The target is a Roadblock/LAMTOR2 domain-containing protein from Halolamina, possibly one domain of it: MSELDAEPIHTALADRLGTALRGVIVYDGTGIDHSLRADVADQYTEEAVRSFVDNSIVHQLDAPTVEESFELGSLEAVVRTFERSWVVRVADGPKRGCLFSVERDEDVTMAAVEDGIEIVQDVLPE

The starting binder is a nanobody, numbered sequentially along its chain: QVQLVESGGGLVQAEGSLRLSCLVSGDMSNFLLIGWYRQAPGKQREFVARILRKGRIDYADSVRGRFTISKDNSKKTLYLQMGSLQPEDTAVYYCRLLTRDDYWGQGTQVTVSS

In silico complex, binder last:
């Protein structure tokens, strides 16, 4: 499937993450689609969303070097931990993947983030 | 267009078993998730169990170990095998299919008597 659609992925993640889910961005090269919680959508411009995607693609292109050096298997996801949120990238090819962001609060743990990674991996096409 | 029709609900004694079925009319080959949700009187609809596109199965903590979700692609049917039923499992059970669109069935009543 070449058509980008963040909304169903948002729905699948929301069953686990609830209101802590801040948003979902899917990308394929220059193509982007996103589904952001309303307050988050007010916070970010389209340019900011593009910058997150471009940065993520740059890091995805480095994955083969890391995989070869460490012999730990394929790099599946990257979790960036910020003071108030986790931002998670799940790669689905050299320039394709999914970003999602989760509130860091007392009731949300890394187990929820790990579940989110597995959910995204399961729903993304091969 | 997809339609979902649940069946198999009914009255059962506590500690009993029941098997729900959900017949899918239409194309389900592109689903992201298919699953069961329930709503008890006066409560919000809650997640029960689901199967994701590549086979990951999730259960709510309250049913883990007692319920088993499965599907038969050739029959286009989703199942929920419910064991060790308790009165708190009493609810209307809904089938859900998520593709680009979000489809729900009409629901089937499960009543567990003590």
């Amino acid at each position: 499937m070449s058509e980008l659609d963040a909304e169903p992925i948002h729905t699948a993640l929301a069953d686990r993450l609830g209101t802590a889910l801040r948003g979902v961005i899917v990308y394929d090269g220059t193509g982007i689609d996103h589904s952001l919680r309303a307050d988050v959508a007010d916070q970010y411009t389209e340019e900011a969303v593009r910058s997150f995607v471009d940065n993520s693609i740059v890091h995805q292109l480095d994955a083969p070097t890391v995989e070869e050096s460490f012999e730990l298997g394929s790099l599946e996801a990257v979790v960036r931990t910020f003071e108030r949120s986790w931002v998670v990238r799940v790669a689905d090819g050299p320039k394709r993947g999914c970003l999602f962001s989760v509130e860091r609060d007392e009731d949300v743990t890394m187990a929820a983030v790990e579940d989110g990674i597995e959910i995204v991996q399961d729903v993304l096409p091969e | 267009q997809v339609q979902l029709v649940e069946s198999g609900g009914g009255l059962v004694q506590a500690e009993g078993s029941l098997r729900l079925s959900c017949l899918v009319s239409g194309d389900m080959s592109n689903f992201l998730l298919i699953g069961w949700y329930r709503q008890a009187p006066g409560k919000q609809r809650e997640f029960v169990a689901r199967i994701l596109r590549k086979g990951r199965i999730d259960y709510a903590d309250s049913v883990r170990g007692r319920f088993t979700i499965s599907k038969d692609n050739s029959k286009k049917t989703l199942y929920l095998q419910m064991g060790s039923l308790q009165p708190e499992d009493t609810a209307v059970y809904y089938c859900r299919l998520l593709t680009r669109d979000d489809y729900w069935g009409q629901g089937t009543q499960v009543t567990v008597s003590s």

The site has two parts. One target helix presents Pro8, Thr11, Ala12 and Asp15, which meet residues from all three binding loops (CDRs) and the framework. A second, acidic helix runs through Asp115, Glu118, Ile119, Gln121, Asp122 and Val123 into a loop of Leu124, Pro125 and Glu126, and mainly faces CDR2.

All structures and statements about binding here come from computation, with no experimental measurement behind them. Each variant mutates the incumbent, the best binder so far, and is compared with it.

## Variant 1

Mutating serine 29 to aspartate and leucine 33 to methionine ranks lower. Leu33 rests against target Ala12, whereas Met33 only grazes Thr11 and Asp15. Position 29 has no stable contact in either form. The lost packing may matter, as may extra negative charge near an acidic target. The starting design stays.

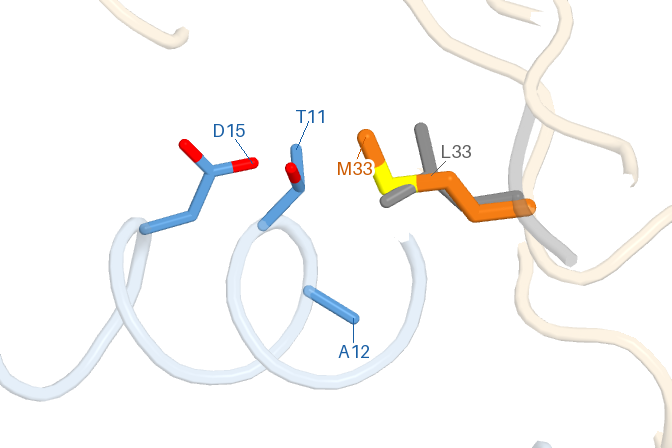
Leucine 33 to methionine, with the old side chain gray, the new one orange, and target Thr11, Ala12 and Asp15 blue. Each close-up shows one of several predicted models, with close polar atoms joined by dashes; the text goes by what most predictions agree on, which may be fewer bonds.

## Variant 2

Methionine 28 to threonine with arginine 100 to lysine is expected to enhance affinity. Arg100 forms salt bridges with target Glu3 and Asp5, while Lys100 merely brushes Asp5 and Pro8. Neither residue at 28 holds a contact. The contacts do not explain the gain, though those bridges appear dispensable. Both mutations carry forward.

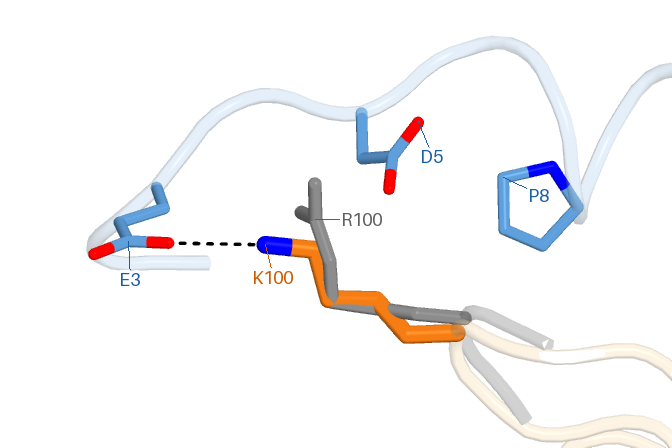
Arginine 100 to lysine, beside target Glu3, Asp5 and Pro8.

## Variant 3

With aspartate 58 to glutamine and leucine 98 to phenylalanine, the design ranks far lower and has no reliable pose. In the incumbent, Leu98 in CDR3 lies against target Pro8 and Thr11, where a rigid ring may fit poorly. Asp58 scarcely reaches target Ile119, but could still share responsibility.

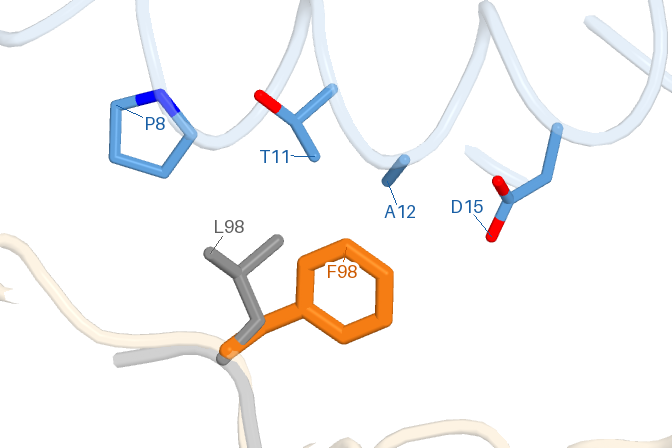
Leucine 98 to phenylalanine, overlaid on the incumbent's pose near target Pro8, Thr11, Ala12 and Asp15.

## Variant 4

Leucine 33 to phenylalanine, arginine 56 to lysine and leucine 98 to isoleucine together rank lower. Phe33 adds target Thr11 to its Ala12 contact, but Ile98 keeps only Pro8. Lys56 retains the salt bridge to target Glu118 and loses the one to Asp115. Elsewhere, binder Phe47 and Arg50 gain packing on target Asp15 and Ala12, respectively, while binder Arg96 loses a bridge to Asp15. The losses seem to outweigh the gains.

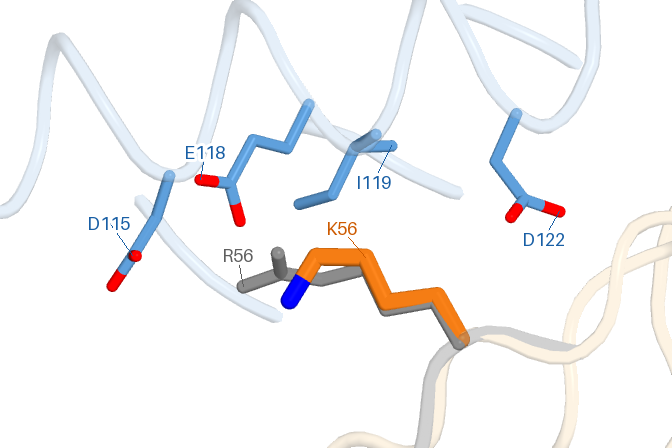
Arginine 56 to lysine, with target Asp115, Glu118, Ile119 and Asp122.

## Variant 5

Changing lysine 54 to asparagine and lysine 100 to histidine is expected to reduce affinity sharply, and the binder's placement becomes uncertain. Lys54 hydrogen-bonds to the target backbone at Gln121 and Leu124 and lies against Asp122 and Glu126. Short, neutral asparagine probably cannot replace a long amine at this helix end. Lys100 has little contact to lose.

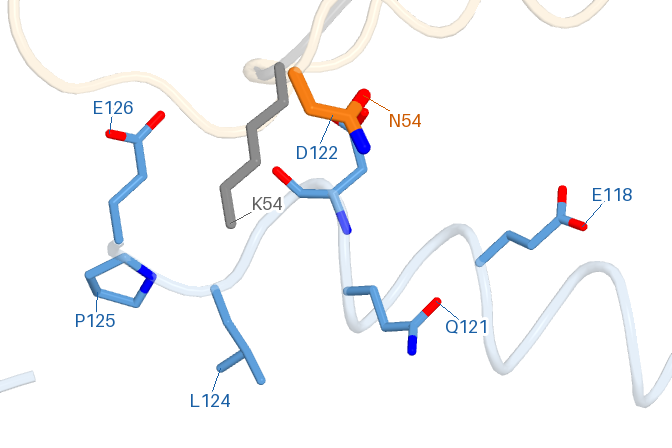
Lysine 54 to asparagine, overlaid on the incumbent's pose near target Gln121, Asp122, Leu124 and Glu126.

## Variant 6

Leucine 32 to tyrosine, leucine 33 to threonine and arginine 53 to leucine rank far lower, with no dependable pose. Leu32 touches both target helices, at Pro8 and Val123, and tyrosine may crowd that spot. Threonine offers target Ala12 less nonpolar surface, and leucine's side chain cannot hydrogen-bond to the target's Val123 backbone as arginine can.

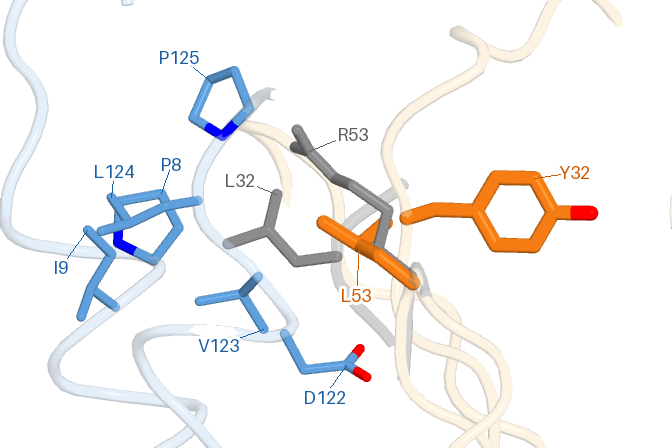
Arginine 53 to leucine and leucine 32 to tyrosine, overlaid on the incumbent's pose near target Pro8, Asp122 and Val123.

## Variant 7

A large drop in rank follows aspartate 58 to tyrosine and leucine 98 to asparagine. No convincing complex emerges. Asparagine puts a polar amide where leucine covers target Pro8 and Thr11, a plausible cost, although position 58 again changes alongside it.

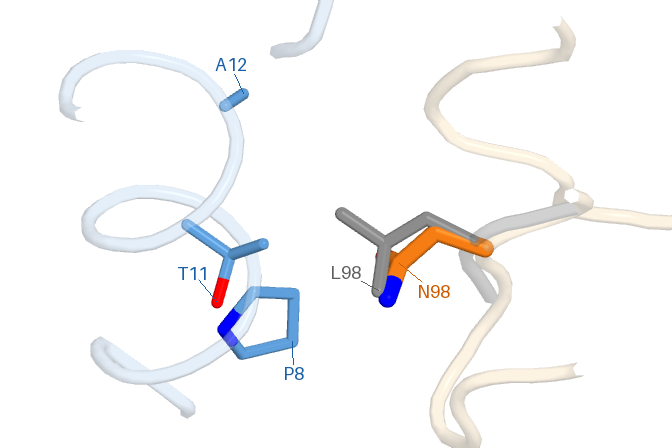
Leucine 98 to asparagine, overlaid on the incumbent's pose near target Pro8, Thr11 and Ala12.

## Variant 8

Phenylalanine 31 to isoleucine with leucine 33 to methionine ranks higher. Position 31 has no lasting target contact before or after, and this time Met33 preserves the packing on target Ala12. In CDR2, Arg53 gains contact with target Leu124 and Pro125, and the Gly55 backbone hydrogen-bonds to target Asp122, suggesting a subtle reseating of the binder. Compared with variant 1, methionine's effect appears to depend on context. This pair joins the incumbent.

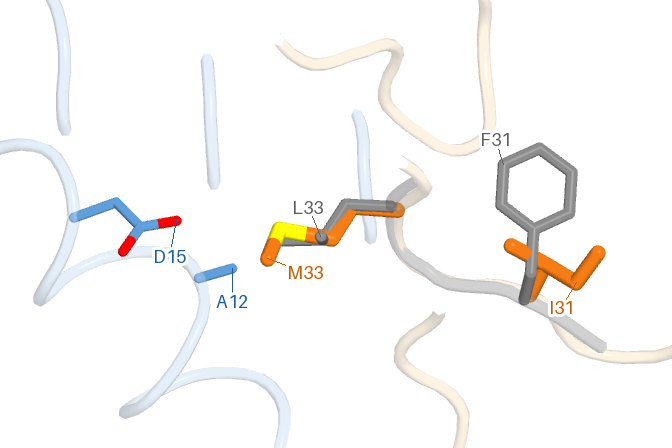
Leucine 33 to methionine and phenylalanine 31 to isoleucine, with target Ala12 and Asp15.

## Variant 9

Glycine 55 to phenylalanine and leucine 98 to tyrosine are expected to reduce affinity greatly. The pose is unresolved. Glycine permits backbone angles that other residues resist, so replacing it may disturb its bond to target Asp122. Tyr98 also brings a bulky ring to leucine's place against target Pro8 and Thr11.

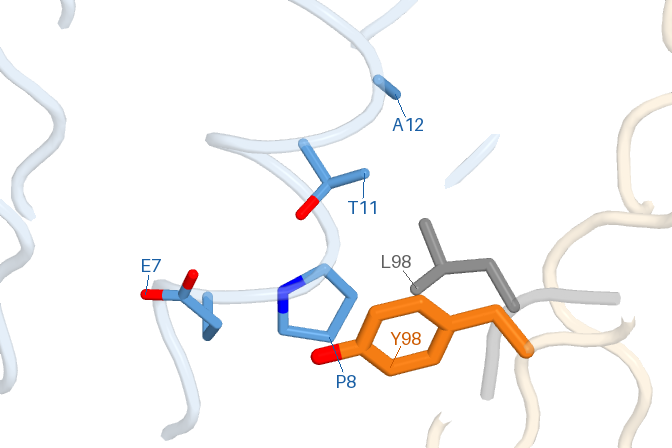
Leucine 98 to tyrosine, beside target Glu7, Pro8, Thr11 and Ala12.

## Variant 10

Mutating arginine 50 to phenylalanine and arginine 56 to isoleucine ranks far lower, leaving no trustworthy pose. Arg50 pairs with target Asp15 and hydrogen-bonds to the Ala12 backbone, while Arg56 pairs with target Asp115 and Glu118. Hydrophobic replacements cannot form these bonds, probably leaving acids on both helices less well matched.

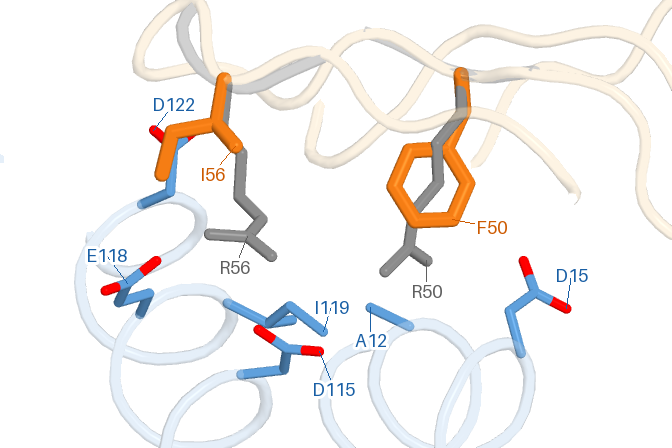
Arginine 56 to isoleucine and arginine 50 to phenylalanine, overlaid on the incumbent's pose near target Asp15, Asp115 and Glu118.

## Variant 11

The combination of arginine 53 to lysine and aspartate 58 to tyrosine ranks much lower and cannot be placed reliably. Arg53 lies along target Val123, Leu124 and Pro125. Lysine keeps the charge but lacks the broad, flat guanidinium group, which may matter here. Tyr58 could equally be the cause.

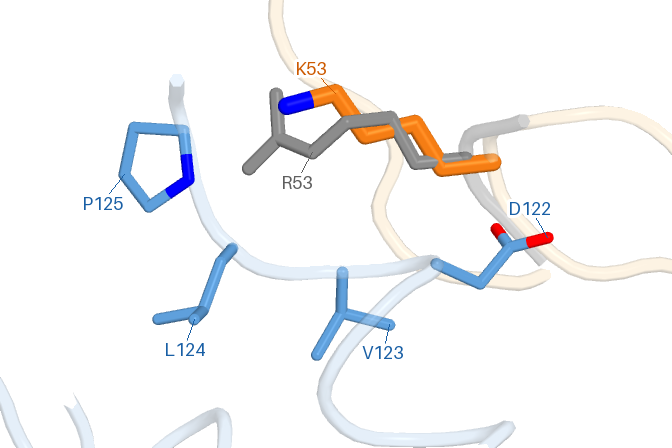
Arginine 53 to lysine, with target Asp122, Val123, Leu124 and Pro125.

## Variant 12

Expected affinity falls steeply with leucine 52 to glutamine and aspartate 58 to alanine, and no clear pose remains. Leu52 nestles against target Ile119, Asp122 and Val123. This largely nonpolar patch probably suits glutamine poorly, while Asp58's slight contact offers little explanation.

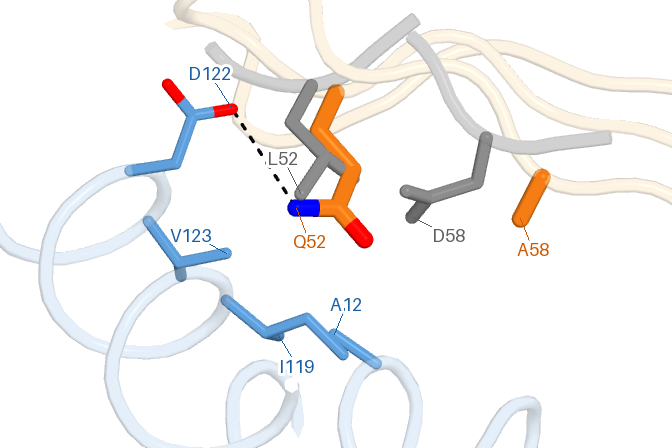
Leucine 52 to glutamine and aspartate 58 to alanine, near target Ile119, Asp122 and Val123.

## Variant 13

Leucine 32 to phenylalanine plus leucine 52 to alanine ranks far lower, without a credible pose. Both leucines touch target Val123. Alanine likely leaves a gap over target Ile119, and enlarging position 32 does not compensate, perhaps because room beside target Pro8 is limited.

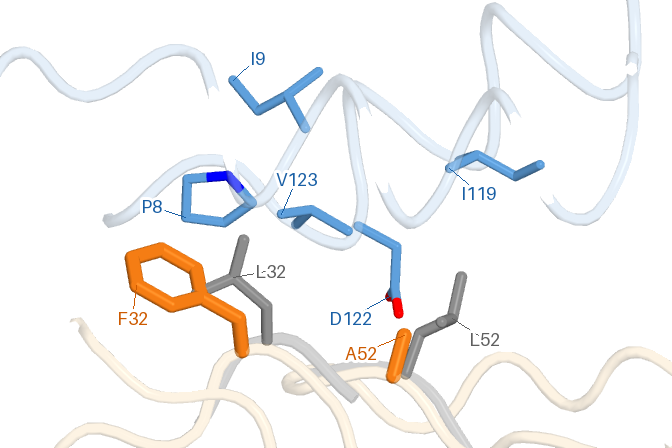
Leucine 32 to phenylalanine and leucine 52 to alanine, near target Pro8, Ile119 and Val123.

## Variant 14

With leucine 98 to tyrosine and lysine 100 to threonine, rank falls a long way and the binding geometry is uncertain. Lys100 only skims target Asp5 and Pro8, so the likelier cost is losing leucine's fit against Pro8 and Thr11. Removing a positive charge could also contribute.

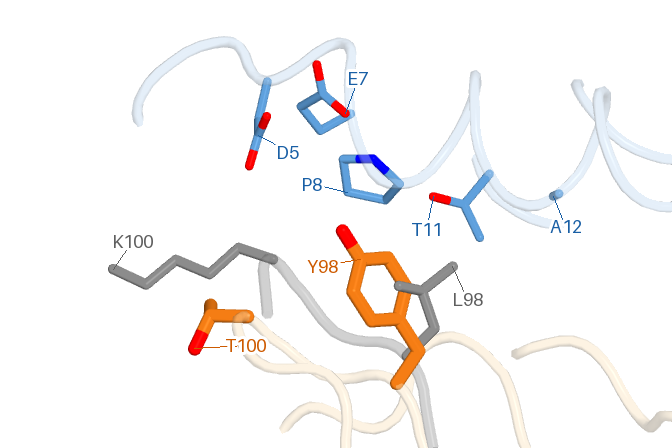
Leucine 98 to tyrosine and lysine 100 to threonine, beside target Asp5, Pro8 and Thr11.

## Variant 15

Leucine 32 to valine, methionine 33 to phenylalanine and arginine 50 to lysine are expected to enhance affinity. The smaller Val32 still reaches target Pro8 and Val123, and Phe33 covers Thr11 as well as Ala12. Lys50 keeps the Ala12 backbone bond and Asp15 salt bridge, adding packing against Asp15. Binder Arg53 lets go of target Leu124.

Closer coverage of the first helix may explain the gain, though no single mutation can take credit. Unlike in variant 4, Phe33 arrives with Arg56 and Leu98 intact. All three mutations carry forward.

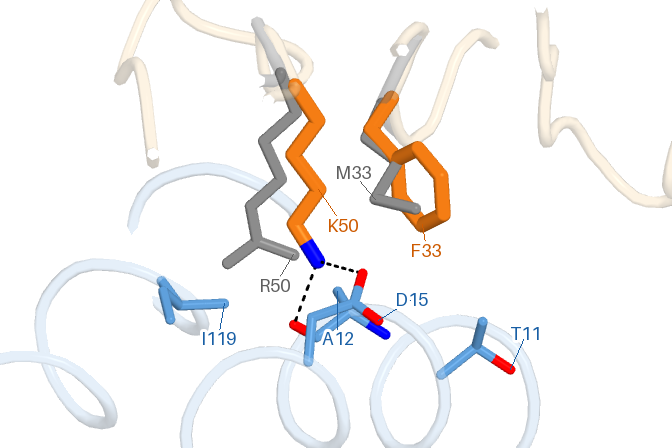
Arginine 50 to lysine and methionine 33 to phenylalanine, with target Thr11, Ala12 and Asp15.

## Variant 16

Leucine 52 to tyrosine, lysine 54 to asparagine and arginine 56 to aspartate rank far lower, and no pose is well supported. Asp56 would face target Asp115 and Glu118 with like charge, and Asn54 cannot keep lysine's salt bridge to target Glu126. Tyrosine may also overfill leucine's place on target Ile119 and Val123.

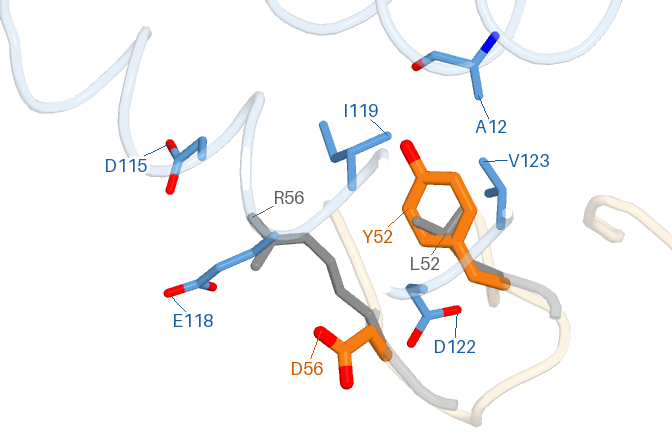
Leucine 52 to tyrosine and arginine 56 to aspartate, overlaid on the incumbent's pose near target Asp115, Glu118, Ile119 and Val123.

## Variant 17

Valine 32 to histidine with threonine 99 to valine is expected to reduce affinity substantially. His32 keeps target Pro8 but loses Val123, and Val99 gives up threonine's faint touch on Pro8. Binder Lys50 shifts its packing from target Asp15 to Ala12. A polar ring at 32 seems less able to link the two helices than an aliphatic side chain.

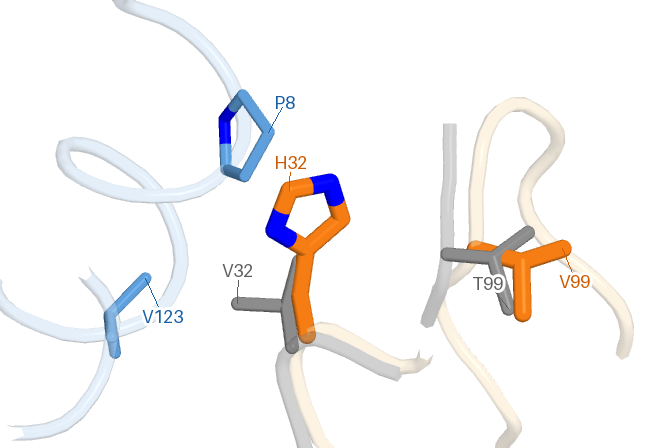
Valine 32 to histidine and threonine 99 to valine, with target Pro8 and Val123.

## Variant 18

The design with lysine 50 to tyrosine and lysine 54 to asparagine ranks far lower and finds no settled pose. It removes the charges paired with target Asp15 and Glu126, at opposite ends of the site. Polar but neutral side chains appear insufficient at one or both positions.

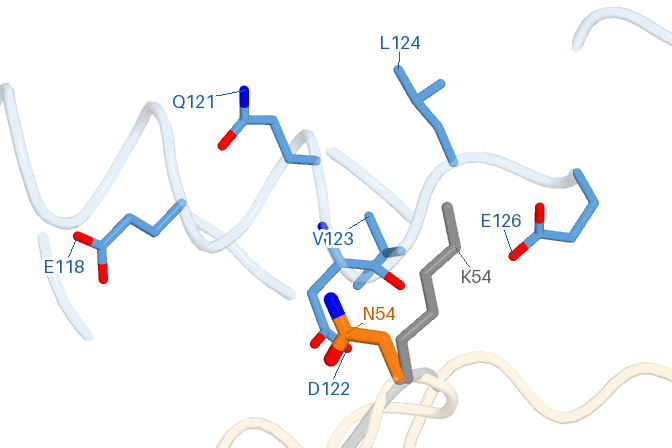
Lysine 54 to asparagine, overlaid on the incumbent's pose near target Gln121, Asp122, Leu124 and Glu126.

## Variant 19

Aspartate 58 to tyrosine and leucine 98 to alanine rank far lower. Tyr58 gains packing on target Asp115 and Ile119, but Ala98 loses Pro8 and Thr11. Binder Arg56 also loses its bridge to target Asp115, Arg53 its backbone bond to Asp122, and Lys50 its packing on Asp15. Added contact at one position can accompany losses across the interface.

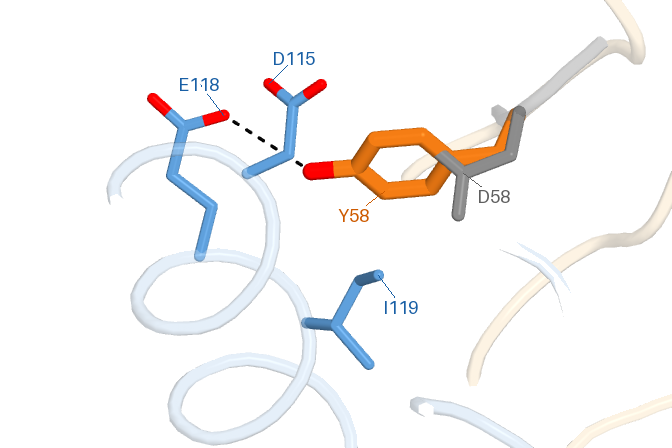
Aspartate 58 to tyrosine, beside target Asp115, Glu118 and Ile119.

## What the predictions favor

Variant 15 is the best design overall, ranking far higher than the start with a confidently predicted interface. It carries Thr28, Ile31, Val32, Phe33, Lys50 and Lys100 as its changes: QVQLVESGGGLVQAEGSLRLSCLVSGDTSNIVFIGWYRQAPGKQREFVAKILRKGRIDYADSVRGRFTISKDNSKKTLYLQMGSLQPEDTAVYYCRLLTKDDYWGQGTQVTVSS

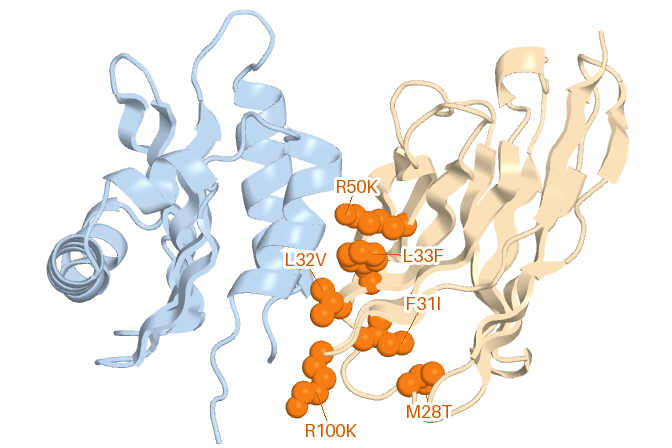
The final complex, with the target pale blue, the binder pale orange and side chains that differ from the start as orange spheres.

Every variant combines mutations, so preferences at single positions remain inferences. The predictions favor long, positively charged side chains facing the target's acids. Lys50 meets Asp15, supported by framework Tyr37 and Phe47. Arg56 spans Asp115 and Glu118, and Lys54 reaches Glu126. Arg53 binds the helix end at Val123, while the binder backbone from 53 to 56, including Gly55, hydrogen-bonds to target Asp122.

Between these charges, the models favor well-sized hydrophobic residues: valine or leucine at 32 across target Pro8 and Val123, Phe33 over Thr11 and Ala12, Leu52 on Ile119 and Val123, and Leu98 on Pro8 and Thr11.

They disfavor rings at 32, neutral or acidic replacements for the CDR2 cations, and any tested substitute for Leu52 or Leu98. Asp58 is also best left alone, since every variant changing it ranks far lower despite its slight contact.